Mutating an antibody Fv against a MarR/EmrR family regulator

The target is EmrR, a MarR/EmrR family transcriptional regulator from Caudoviricetes.

Target sequence: MITITKPVFSDNAKKVLKHLQENQGKDETFKDIAKAVHLTDKATNCIITSSLVRKGYAVRELQPDGGTNFIRLTDEGMKVDPEITVTYTK

Starting Fv, numbered sequentially along each chain: VH: QVQLQQPGADLVRPGVSVKLSCKASGYTFTKGIMNWVKQRPGQGLEWIGMIFVEYDKSRLSQKFKDKATLTVDKSSSTAYMQLSSPTSEDSAVYYCARSTRTNPALDYWGQGTLVTVSA VL: DIVLTQSPASLTVSLGQRATISCRASKSLYKEDENYLEWYQQKPGQPPKLLIYRASNLQSGIPARFSGSGSRTDFTLTINPVEADDVATYYCQQTRSAPLTFGGGTKLEIK

Predicted complex (target, then binder):
């Protein structure tokens, strides 16, 4: 029996999540976030979708003019510890 | 629980404008987007437009630009669609349906108002 | 305007079988790493009911025998197994950009 402990968030996902937690209230698109955390637009957008939106930590917010969505943290996203881990038993 | 109430029917003479209502309850009305959808008897669904309630700002399909006007009354949580100069082509069921700024899918629908424009 | 083409226009399946409904878009529905394609069920005399949002997410209260798949321009609604209660017309809708157009519908019948 082997116990394996892994971070829930990759290093880059931690950067994105921490940025959003530290900048609540700002109107930021995925491109704004990418610039702030020094990642590509593509990598940032993928992280937002797979690590945040699909996990219930963030949502994409429509703009009335049809522009690029803002990224908002959910209540769960505001509270989650970026350093959390998950443990598996094999 | 979210509810959208619409009158069941409205009989309209040609050329006399009609204002359809959709009374919302069970959610924060100003955070929602109200959509309007047309369905002629035995036909498919046709999107008319939507109104961002918080901003009182609407988007209309080009087909309905001169036919429909979308408004809201925030104090009564009621959305309205006015049809100008109705013709027999406007005889249909008209639905209101809610979406939100974070999910554009139409998750709750009214029962629809059957508008009949008499010949 | 984005045109959605549903196929088939109607299909007949036996109870317990799989039904597959296609929706093809004239323009990619992919925006900011999501696909903005919704599926609705409508029974006669009733308003449509949301089944699937953003291509593959099951709406709360909808049985797991409904599923959605696909991306960009090609999307599929799958009903497996088909039950008698599933006799209805099914519509796809794109919500990527206004006007938020619907497909022409697919009637499902049970033989």
């Amino acid at each position: 029996m082997i116990t394996i402990t892994k971070p829930v968030f990759s290093d880059n996902a931690k950067k994105v999540l921490k940025h959003l937690q530290e900048n609540q209230g700002k109107d930021e698109t995925f491109k704004d976030i990418a610039k702030a955390v020094h990642l590509t637009d593509k990598a940032t957008n993928c992280i937002i979708t797979s690590s945040l939106v699909r996990k219930g930590y963030a949502v994409r917010e429509l703009q009335p003019d049809g522009g690029t969505n803002f990224i908002r943290l959910t209540d769960e996203g505001m509270k989650v510890d970026p350093e959390i881990t998950v443990t598996y038993t094999k | 629980q979210v509810q959208l109430q619409q009158p069941g029917a409205d009989l309209v003479r040609p050329g006399v404008s009609v204002k359809l209502s959709c009374k919302a309850s069970g959610y924060t009305f100003t955070k929602g987007i109200m959509n309007w959808v047309k369905q002629r008897p035995g036909q498919g669904l046709e999107w008319i437009g939507m109104i961002f309630v918080e901003y009182d700002k609407s988007r209309l399909s080009q087909k309905f630009k001169d036919k429909a006007t979308l408004t809201v009354d925030k104090s009564s949580s009621t959305a309205y669609m006015q049809l100008s100069s109705p013709t027999s082509e406007d005889s249909a069921v008209y639905y209101c349906a809610r979406s939100t700024r974070t999910n554009p899918a139409l998750d709750y629908w009214g029962q629809g108002t059957l508008v009949t424009v008499s010949a | 305007d984005i045109v959605l083409t549903q196929s088939p226009a109607s299909l007949t399946v036996s109870l317990g079988q799989r039904a597959t409904i296609s929706c093809r878009a004239s323009k990619s529905l992919y925006k900011e790493d999501e696909n903005y394609l919704e599926w609705y069920q409508q029974k006669p005399g009733q308003p449509p009911k949301l089944l699937i949002y953003r291509a593959s997410n099951l709406q709360s209260g909808i049985p797991a025998r409904f599923s959605g798949s696909g991306s960009r321009t090609d999307f599929t609604l799958t009903i497996n197994p088909v039950e008698a209660d599933d006799v209805a017309t099914y519509y796809c809708q794109q919500t990527r950009s206004a006007p938020l157009t619907f497909g022409g519908g697919t009637k499902l019948e049970i033989k």

All structures and changes in binding described here are computed predictions, with nothing measured at the bench.

The first mutant combines heavy-chain F52G with light-chain Y36I, and it scores far below the starting design. Originally the phenylalanine lies against target Q63 and P64, and the tyrosine hydrogen-bonds to target N69. Glycine has no ring to offer and isoleucine no hydroxyl. The mutant cannot be placed reliably on the target, and either loss could be responsible.

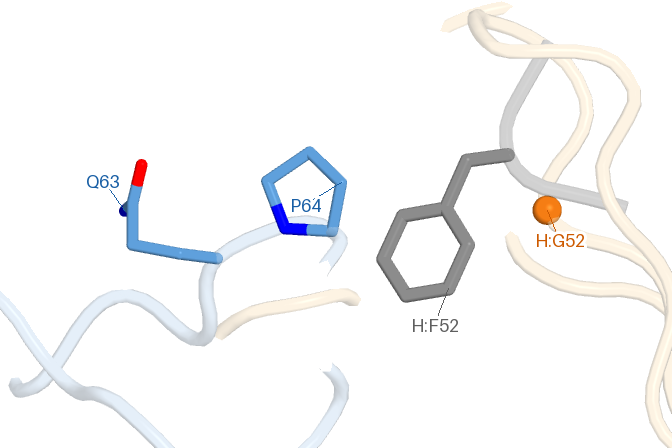
Heavy-chain F52G beside target Q63 and P64, with the old side chain gray, the new one orange and the target residues blue. Dashes in these pictures mark polar contacts in a single prediction; only those that persist from model to model count as bonds in the text.

Heavy-chain F52A with heavy-chain R101L also underperforms badly in silico. The arginine forms a salt bridge with target E61 and hydrogen-bonds to the backbone of target L62. Leucine cannot supply that charge, alanine removes the ring at position 52, and again no dependable binding mode emerges.

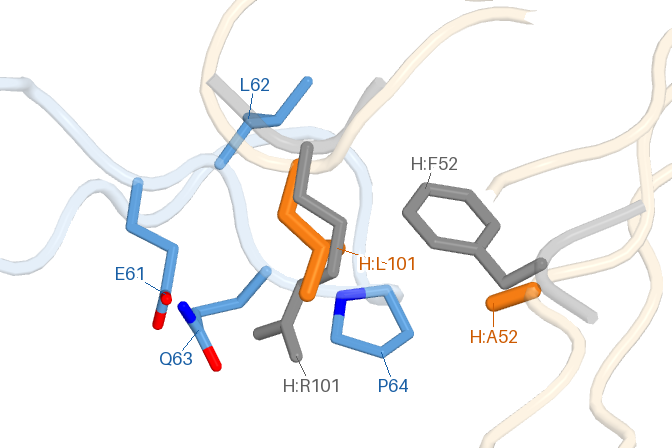
Heavy-chain R101L and F52A with target E61, L62, Q63 and P64.

Light-chain E32D with light-chain L100Y gives a far better predicted binder. The glutamate reaches target F30, T68 and N69. Aspartate, one methylene shorter, keeps the salt bridge to target R60 but hydrogen-bonds instead to target N45 and, through its backbone, T49, both in helix. The new tyrosine only grazes target L62, where leucine made no steady contact. Elsewhere, heavy-chain F52 gains target L62 and heavy-chain K57 gains target P64, while some contacts lapse, including the hydrogen bond from heavy-chain R59 to target P64. The interface seems to settle differently, though neither mutation can take sole credit. This mutant becomes the incumbent.

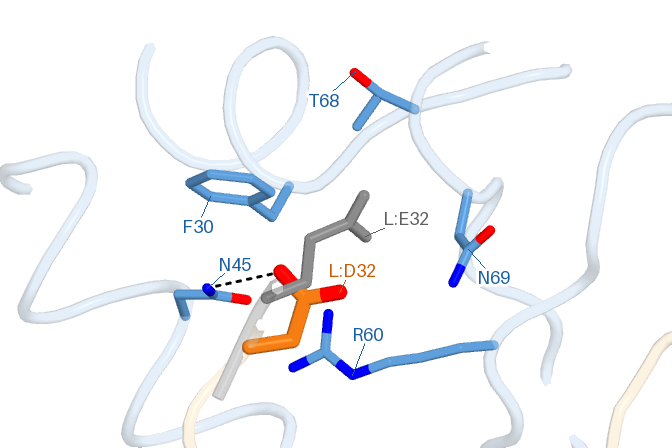
Light-chain E32D among target F30, N45, R60, T68 and N69.

On that background, heavy-chain R101D and T102A together score far below the incumbent. Aspartate puts a negative charge where arginine paired with target E61, and alanine trims the threonine that rests on target V59. Repulsion is a plausible cause, but the modelled complex is too uncertain to show it.

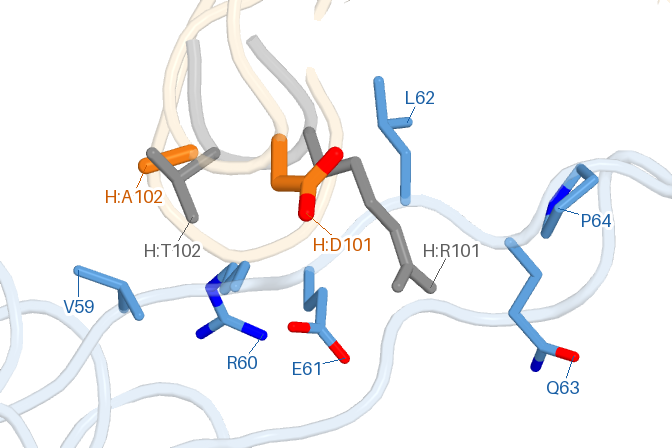
Heavy-chain R101D and T102A, laid onto the earlier design's pose, with target residues V59 through P64.

Heavy-chain I33W alone makes a much poorer predicted binder. Isoleucine only brushes target L62, whereas tryptophan sits against it, and heavy-chain T102 picks up target E61. However, heavy-chain R101 loses a hydrogen bond to the backbone of target L62. The bulky indole may be buying contact at the expense of the arginine's geometry.

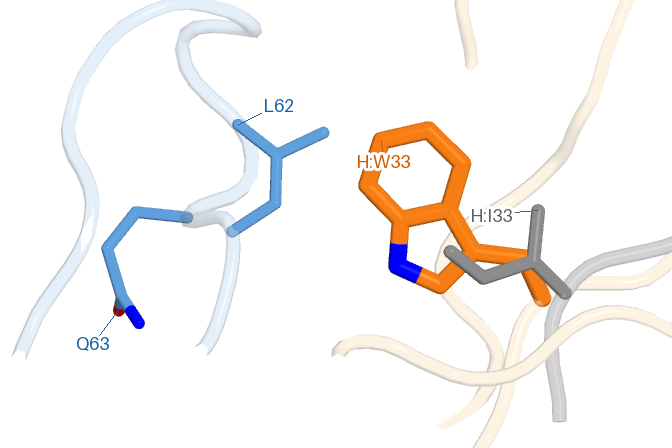
Heavy-chain I33W next to target L62 and Q63.

Light-chain D32Y scores about level with the incumbent. Tyrosine gives up the salt bridge to target R60 and the hydrogen bond to N45, but it lies against target F30 and R60, hydrogen-bonds to N69 and retains the backbone bond to T49. Heavy-chain R59 and R101 also gain hydrogen bonds to the target. These trades apparently cancel, suggesting that a charge is not essential here. The aspartate stays.

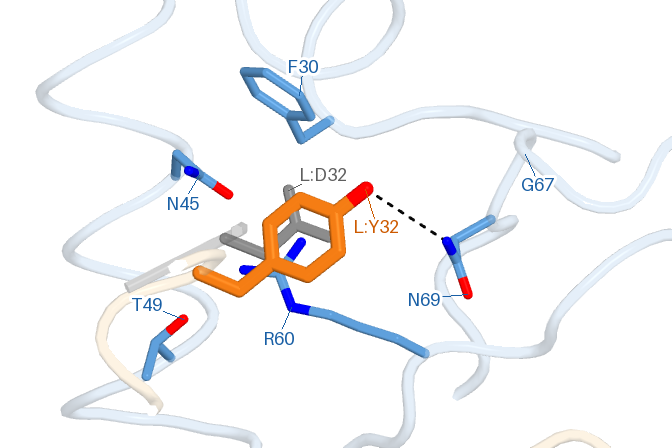
Light-chain D32Y with target F30, N45, T49, R60, G67 and N69.

With heavy-chain Y55H and S58A, the design outperforms the incumbent in silico. Histidine rests on target P64 just as tyrosine did, and position 58 makes no lasting contact as either serine or alanine. The contacts do not explain the gain or say which mutation supplies it. Both are carried forward.

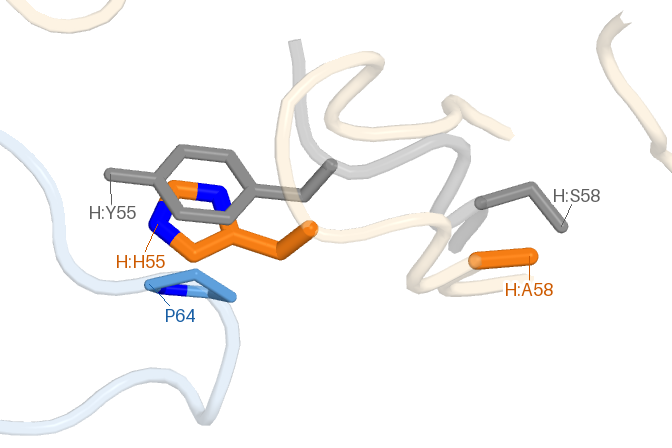
Heavy-chain Y55H and S58A, shown with target P64.

Heavy-chain F52D, paired with the heavy-chain reversion H55Y, scores far below the new incumbent. The phenyl ring spans target L62, Q63 and P64, while aspartate scarcely reaches P64. Position 55 keeps its contact, but heavy-chain R101 loses its salt bridge to target E61 and a hydrogen bond to the L62 backbone. A small carboxylate probably suits this leucine and proline surface poorly, although the reversion may contribute.

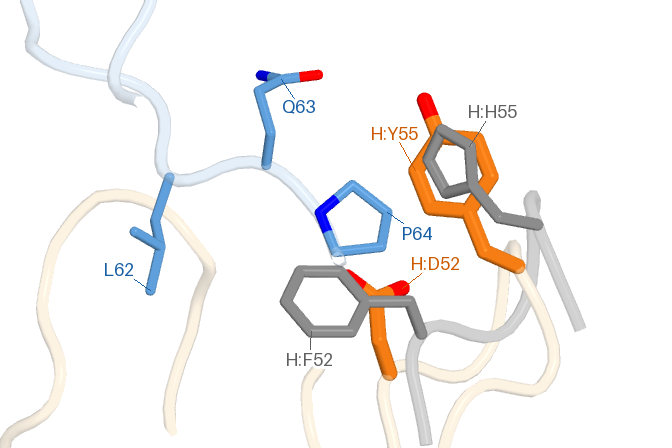
Heavy-chain F52D and H55Y beside target L62, Q63 and P64.

Combining heavy-chain S99A with light-chain D32E yields a poorer predicted binder. Heavy-chain position 99 has no steady hold on the target in either form. The glutamate returns to target F30, T68 and N69, keeping the R60 salt bridge but abandoning N45 and T49, and light-chain D33 loses its backbone bond to target R54. Despite contacts regained elsewhere, this fits a preference for aspartate over glutamate, though an indirect effect of S99A remains possible.

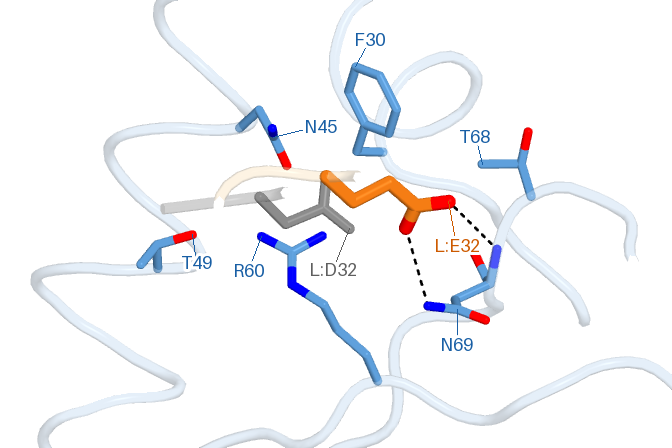
Light-chain D32E among target F30, N45, T49, R60, T68 and N69.

The mutant carrying heavy-chain R59Q and R101F underperforms in silico. Glutamine hydrogen-bonds to the backbone of target P64, in a loop that the arginine at 59 only skimmed. Phenylalanine at 101 preserves the main-chain pairing with target L62 but loses the other interactions there, including the salt bridge to target E61. That loss likely outweighs whatever the glutamine adds.

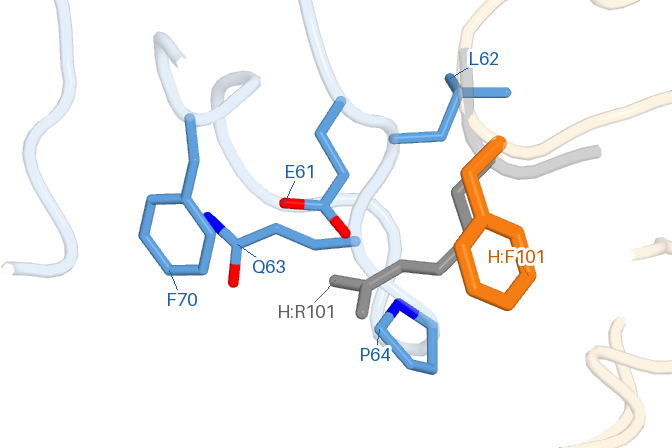
Heavy-chain R101F with target E61, L62, Q63, P64 and F70.

Light-chain A98L, on its own, scores above the incumbent. Alanine makes no steady contact, but leucine reaches target G66, and heavy-chain F52 now meets that residue too. Glycine leaves its backbone accessible, so a longer nonpolar side chain plausibly helps close the interface around this loop. The leucine is kept.

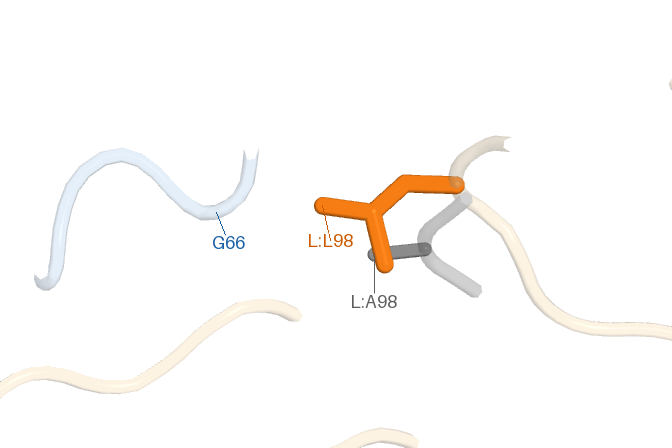
Light-chain A98L next to target G66.

Heavy-chain F52Y with light-chain E34D is a far poorer predicted binder than this updated incumbent. Tyrosine adds a hydrogen bond to the backbone of target Q63 but loses touch with G66. In the light chain, the glutamate lies against target T49 and forms a salt bridge with R54, and the shorter aspartate hardly reaches either. Both changes could be costly.

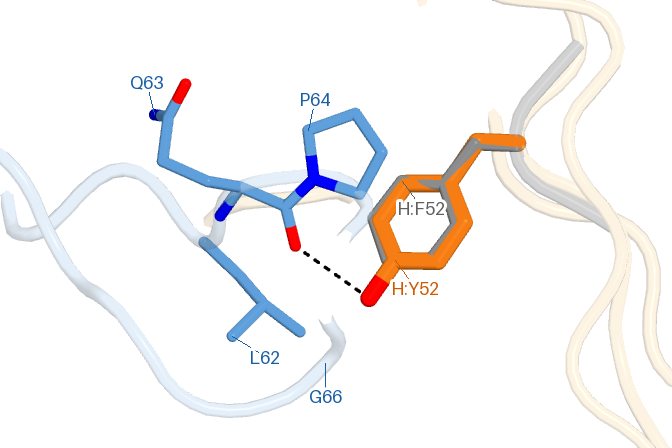
Heavy-chain F52Y with target L62, Q63, P64 and G66.

Two reversions together, heavy-chain H55Y and light-chain D32E, score far below the incumbent. Tyrosine still meets target P64 and glutamate still pairs with target R60, but the bonds from position 32 to target N45 and T49 disappear. Heavy-chain F52 also loses target G66, heavy-chain R59 loses target D65, and light-chain E34 loses target T49. Seemingly conservative swaps appear to loosen the fit across both chains.

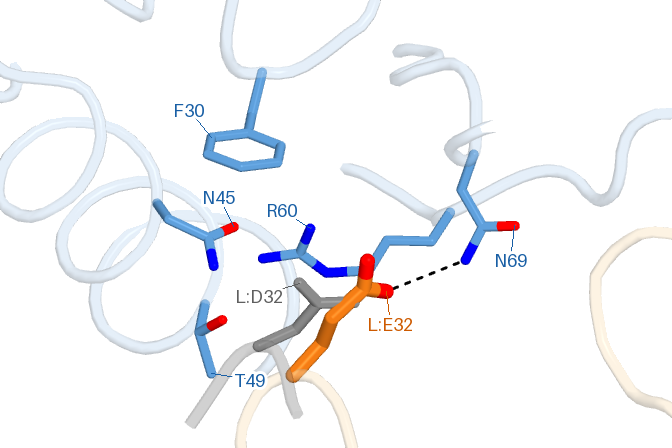
Light-chain D32E with target F30, N45, T49, R60 and N69.

Heavy-chain F52Y by itself underperforms by a wide margin in silico. The ring still covers target L62, Q63 and P64, gaining the Q63 backbone hydrogen bond and losing G66. One added hydroxyl is thus enough for a large predicted penalty, perhaps because it is costly to bury or shifts the ring. It also means that the earlier pairing cannot tell us whether light-chain E34D is harmful.

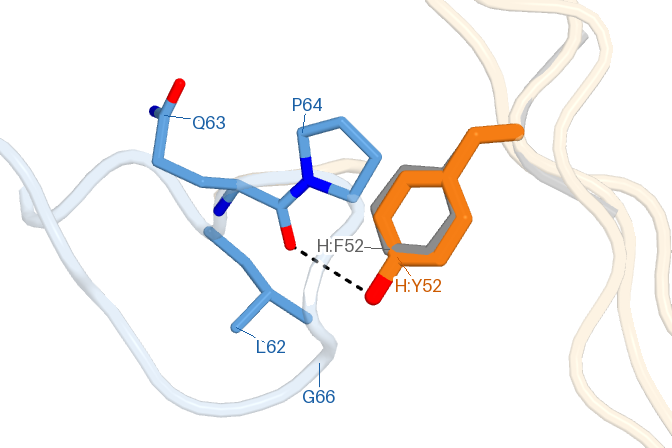
Heavy-chain F52Y beside target L62, Q63, P64 and G66.

Light-chain K31N and D33V produce a poorer predicted binder. Asparagine drops the lysine's glancing contact with target G67 and N69. Valine nestles against target N45, T49 and R60 but lacks the backbone bond to R54, and neighbouring light-chain D32 loses its hydrogen bonds to target N45 and T49. The valine may be intruding on the site that D32 uses.

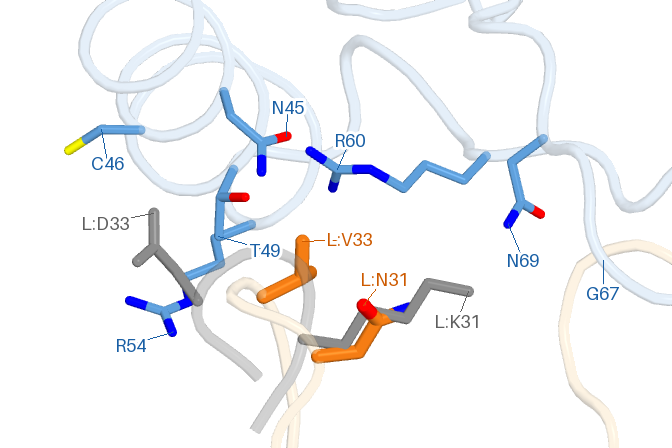
Light-chain D33V and K31N with target N45, C46, T49, R54, R60, G67 and N69.

Heavy-chain T102Y leaves predicted binding essentially unchanged. Tyrosine maintains the threonine's contact with target V59 and extends to E61. There seems to be room for a ring here but little reward for it, and the incumbent keeps threonine.

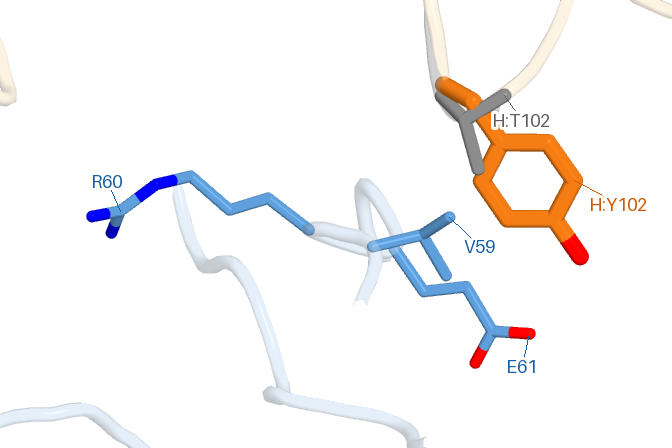
Heavy-chain T102Y alongside target V59, R60 and E61.

Light-chain D33S with light-chain L98R scores far below the incumbent. Serine preserves the aspartate's contacts with target T49 and R54. Arginine exchanges the leucine's contact with target G66 for hydrogen bonds to the Q63 and P64 backbone. Heavy-chain F52 also loses target G66, and heavy-chain R101 loses its bond to target Q63 while gaining contact with L62. The changes point toward the new arginine, although removing the aspartate's charge may matter too.

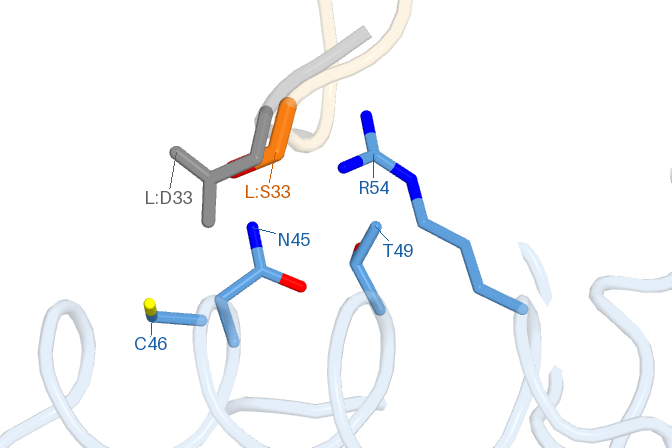
Light-chain D33S with target N45, C46, T49 and R54.

Heavy-chain F52Y combined with light-chain K31S is a much poorer predicted binder. Tyrosine again bonds to the backbone of target Q63, now losing both L62 and G66, and serine gives up the lysine's faint contacts. Light-chain L98 also comes away from target G66, light-chain E34 from target T49, and heavy-chain R59 from target D65. Given its effect alone, F52Y could account for the result.

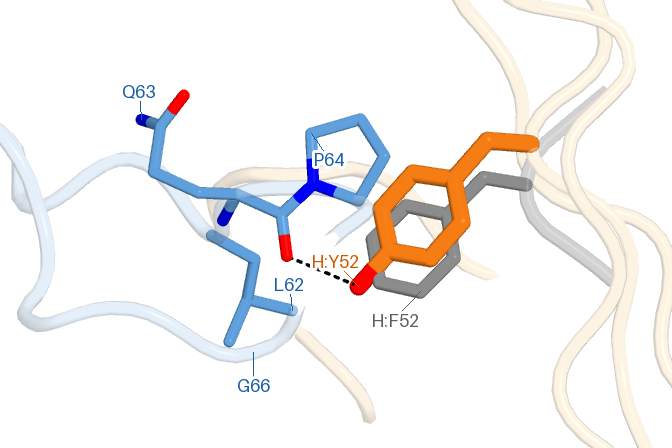
Heavy-chain F52Y, shown with target L62, Q63, P64 and G66.

The best design overall carries heavy-chain Y55H and S58A with light-chain E32D, A98L and L100Y. It is a far better predicted binder than the starting Fv, and its interface is modelled with confidence.

Final sequence: VH: QVQLQQPGADLVRPGVSVKLSCKASGYTFTKGIMNWVKQRPGQGLEWIGMIFVEHDKARLSQKFKDKATLTVDKSSSTAYMQLSSPTSEDSAVYYCARSTRTNPALDYWGQGTLVTVSA VL: DIVLTQSPASLTVSLGQRATISCRASKSLYKDDENYLEWYQQKPGQPPKLLIYRASNLQSGIPARFSGSGSRTDFTLTINPVEADDVATYYCQQTRSLPYTFGGGTKLEIK

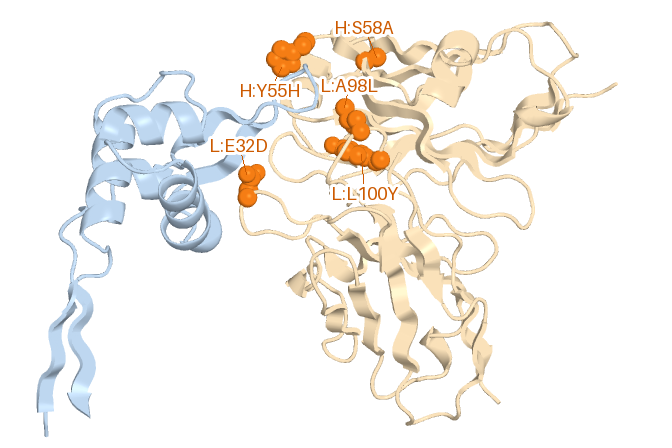
The whole final complex, with the target pale blue, the binder pale orange and the side chains that differ from the start as orange spheres.

The predictions favor a binder that covers the target's L62 to G66 stretch with well-fitted, largely nonpolar side chains. That means phenylalanine at heavy-chain 52 and leucine at light-chain 98, supported by histidine at heavy-chain 55 against target P64. They favor arginine at heavy-chain 101, pairing with target E61 and bonding to the L62 backbone. In the light chain, the acidic run of D32, D33 and E34 engages target N45, T49, R54 and R60. Aspartate appears preferable to glutamate at light-chain 32, though tyrosine does about as well, and heavy-chain 102 accepts either threonine or tyrosine.

The clearest things to avoid, each seen in isolation, are tyrosine at heavy-chain 52 and tryptophan at heavy-chain 33. Paired mutations also argue against shrinking heavy-chain F52, replacing heavy-chain R101, or putting arginine at light-chain 98 or valine at light-chain 33. In these predictions, a new hydrogen bond to the target's loop does not make up for disturbing the nonpolar fit around it or losing the salt bridge beside it.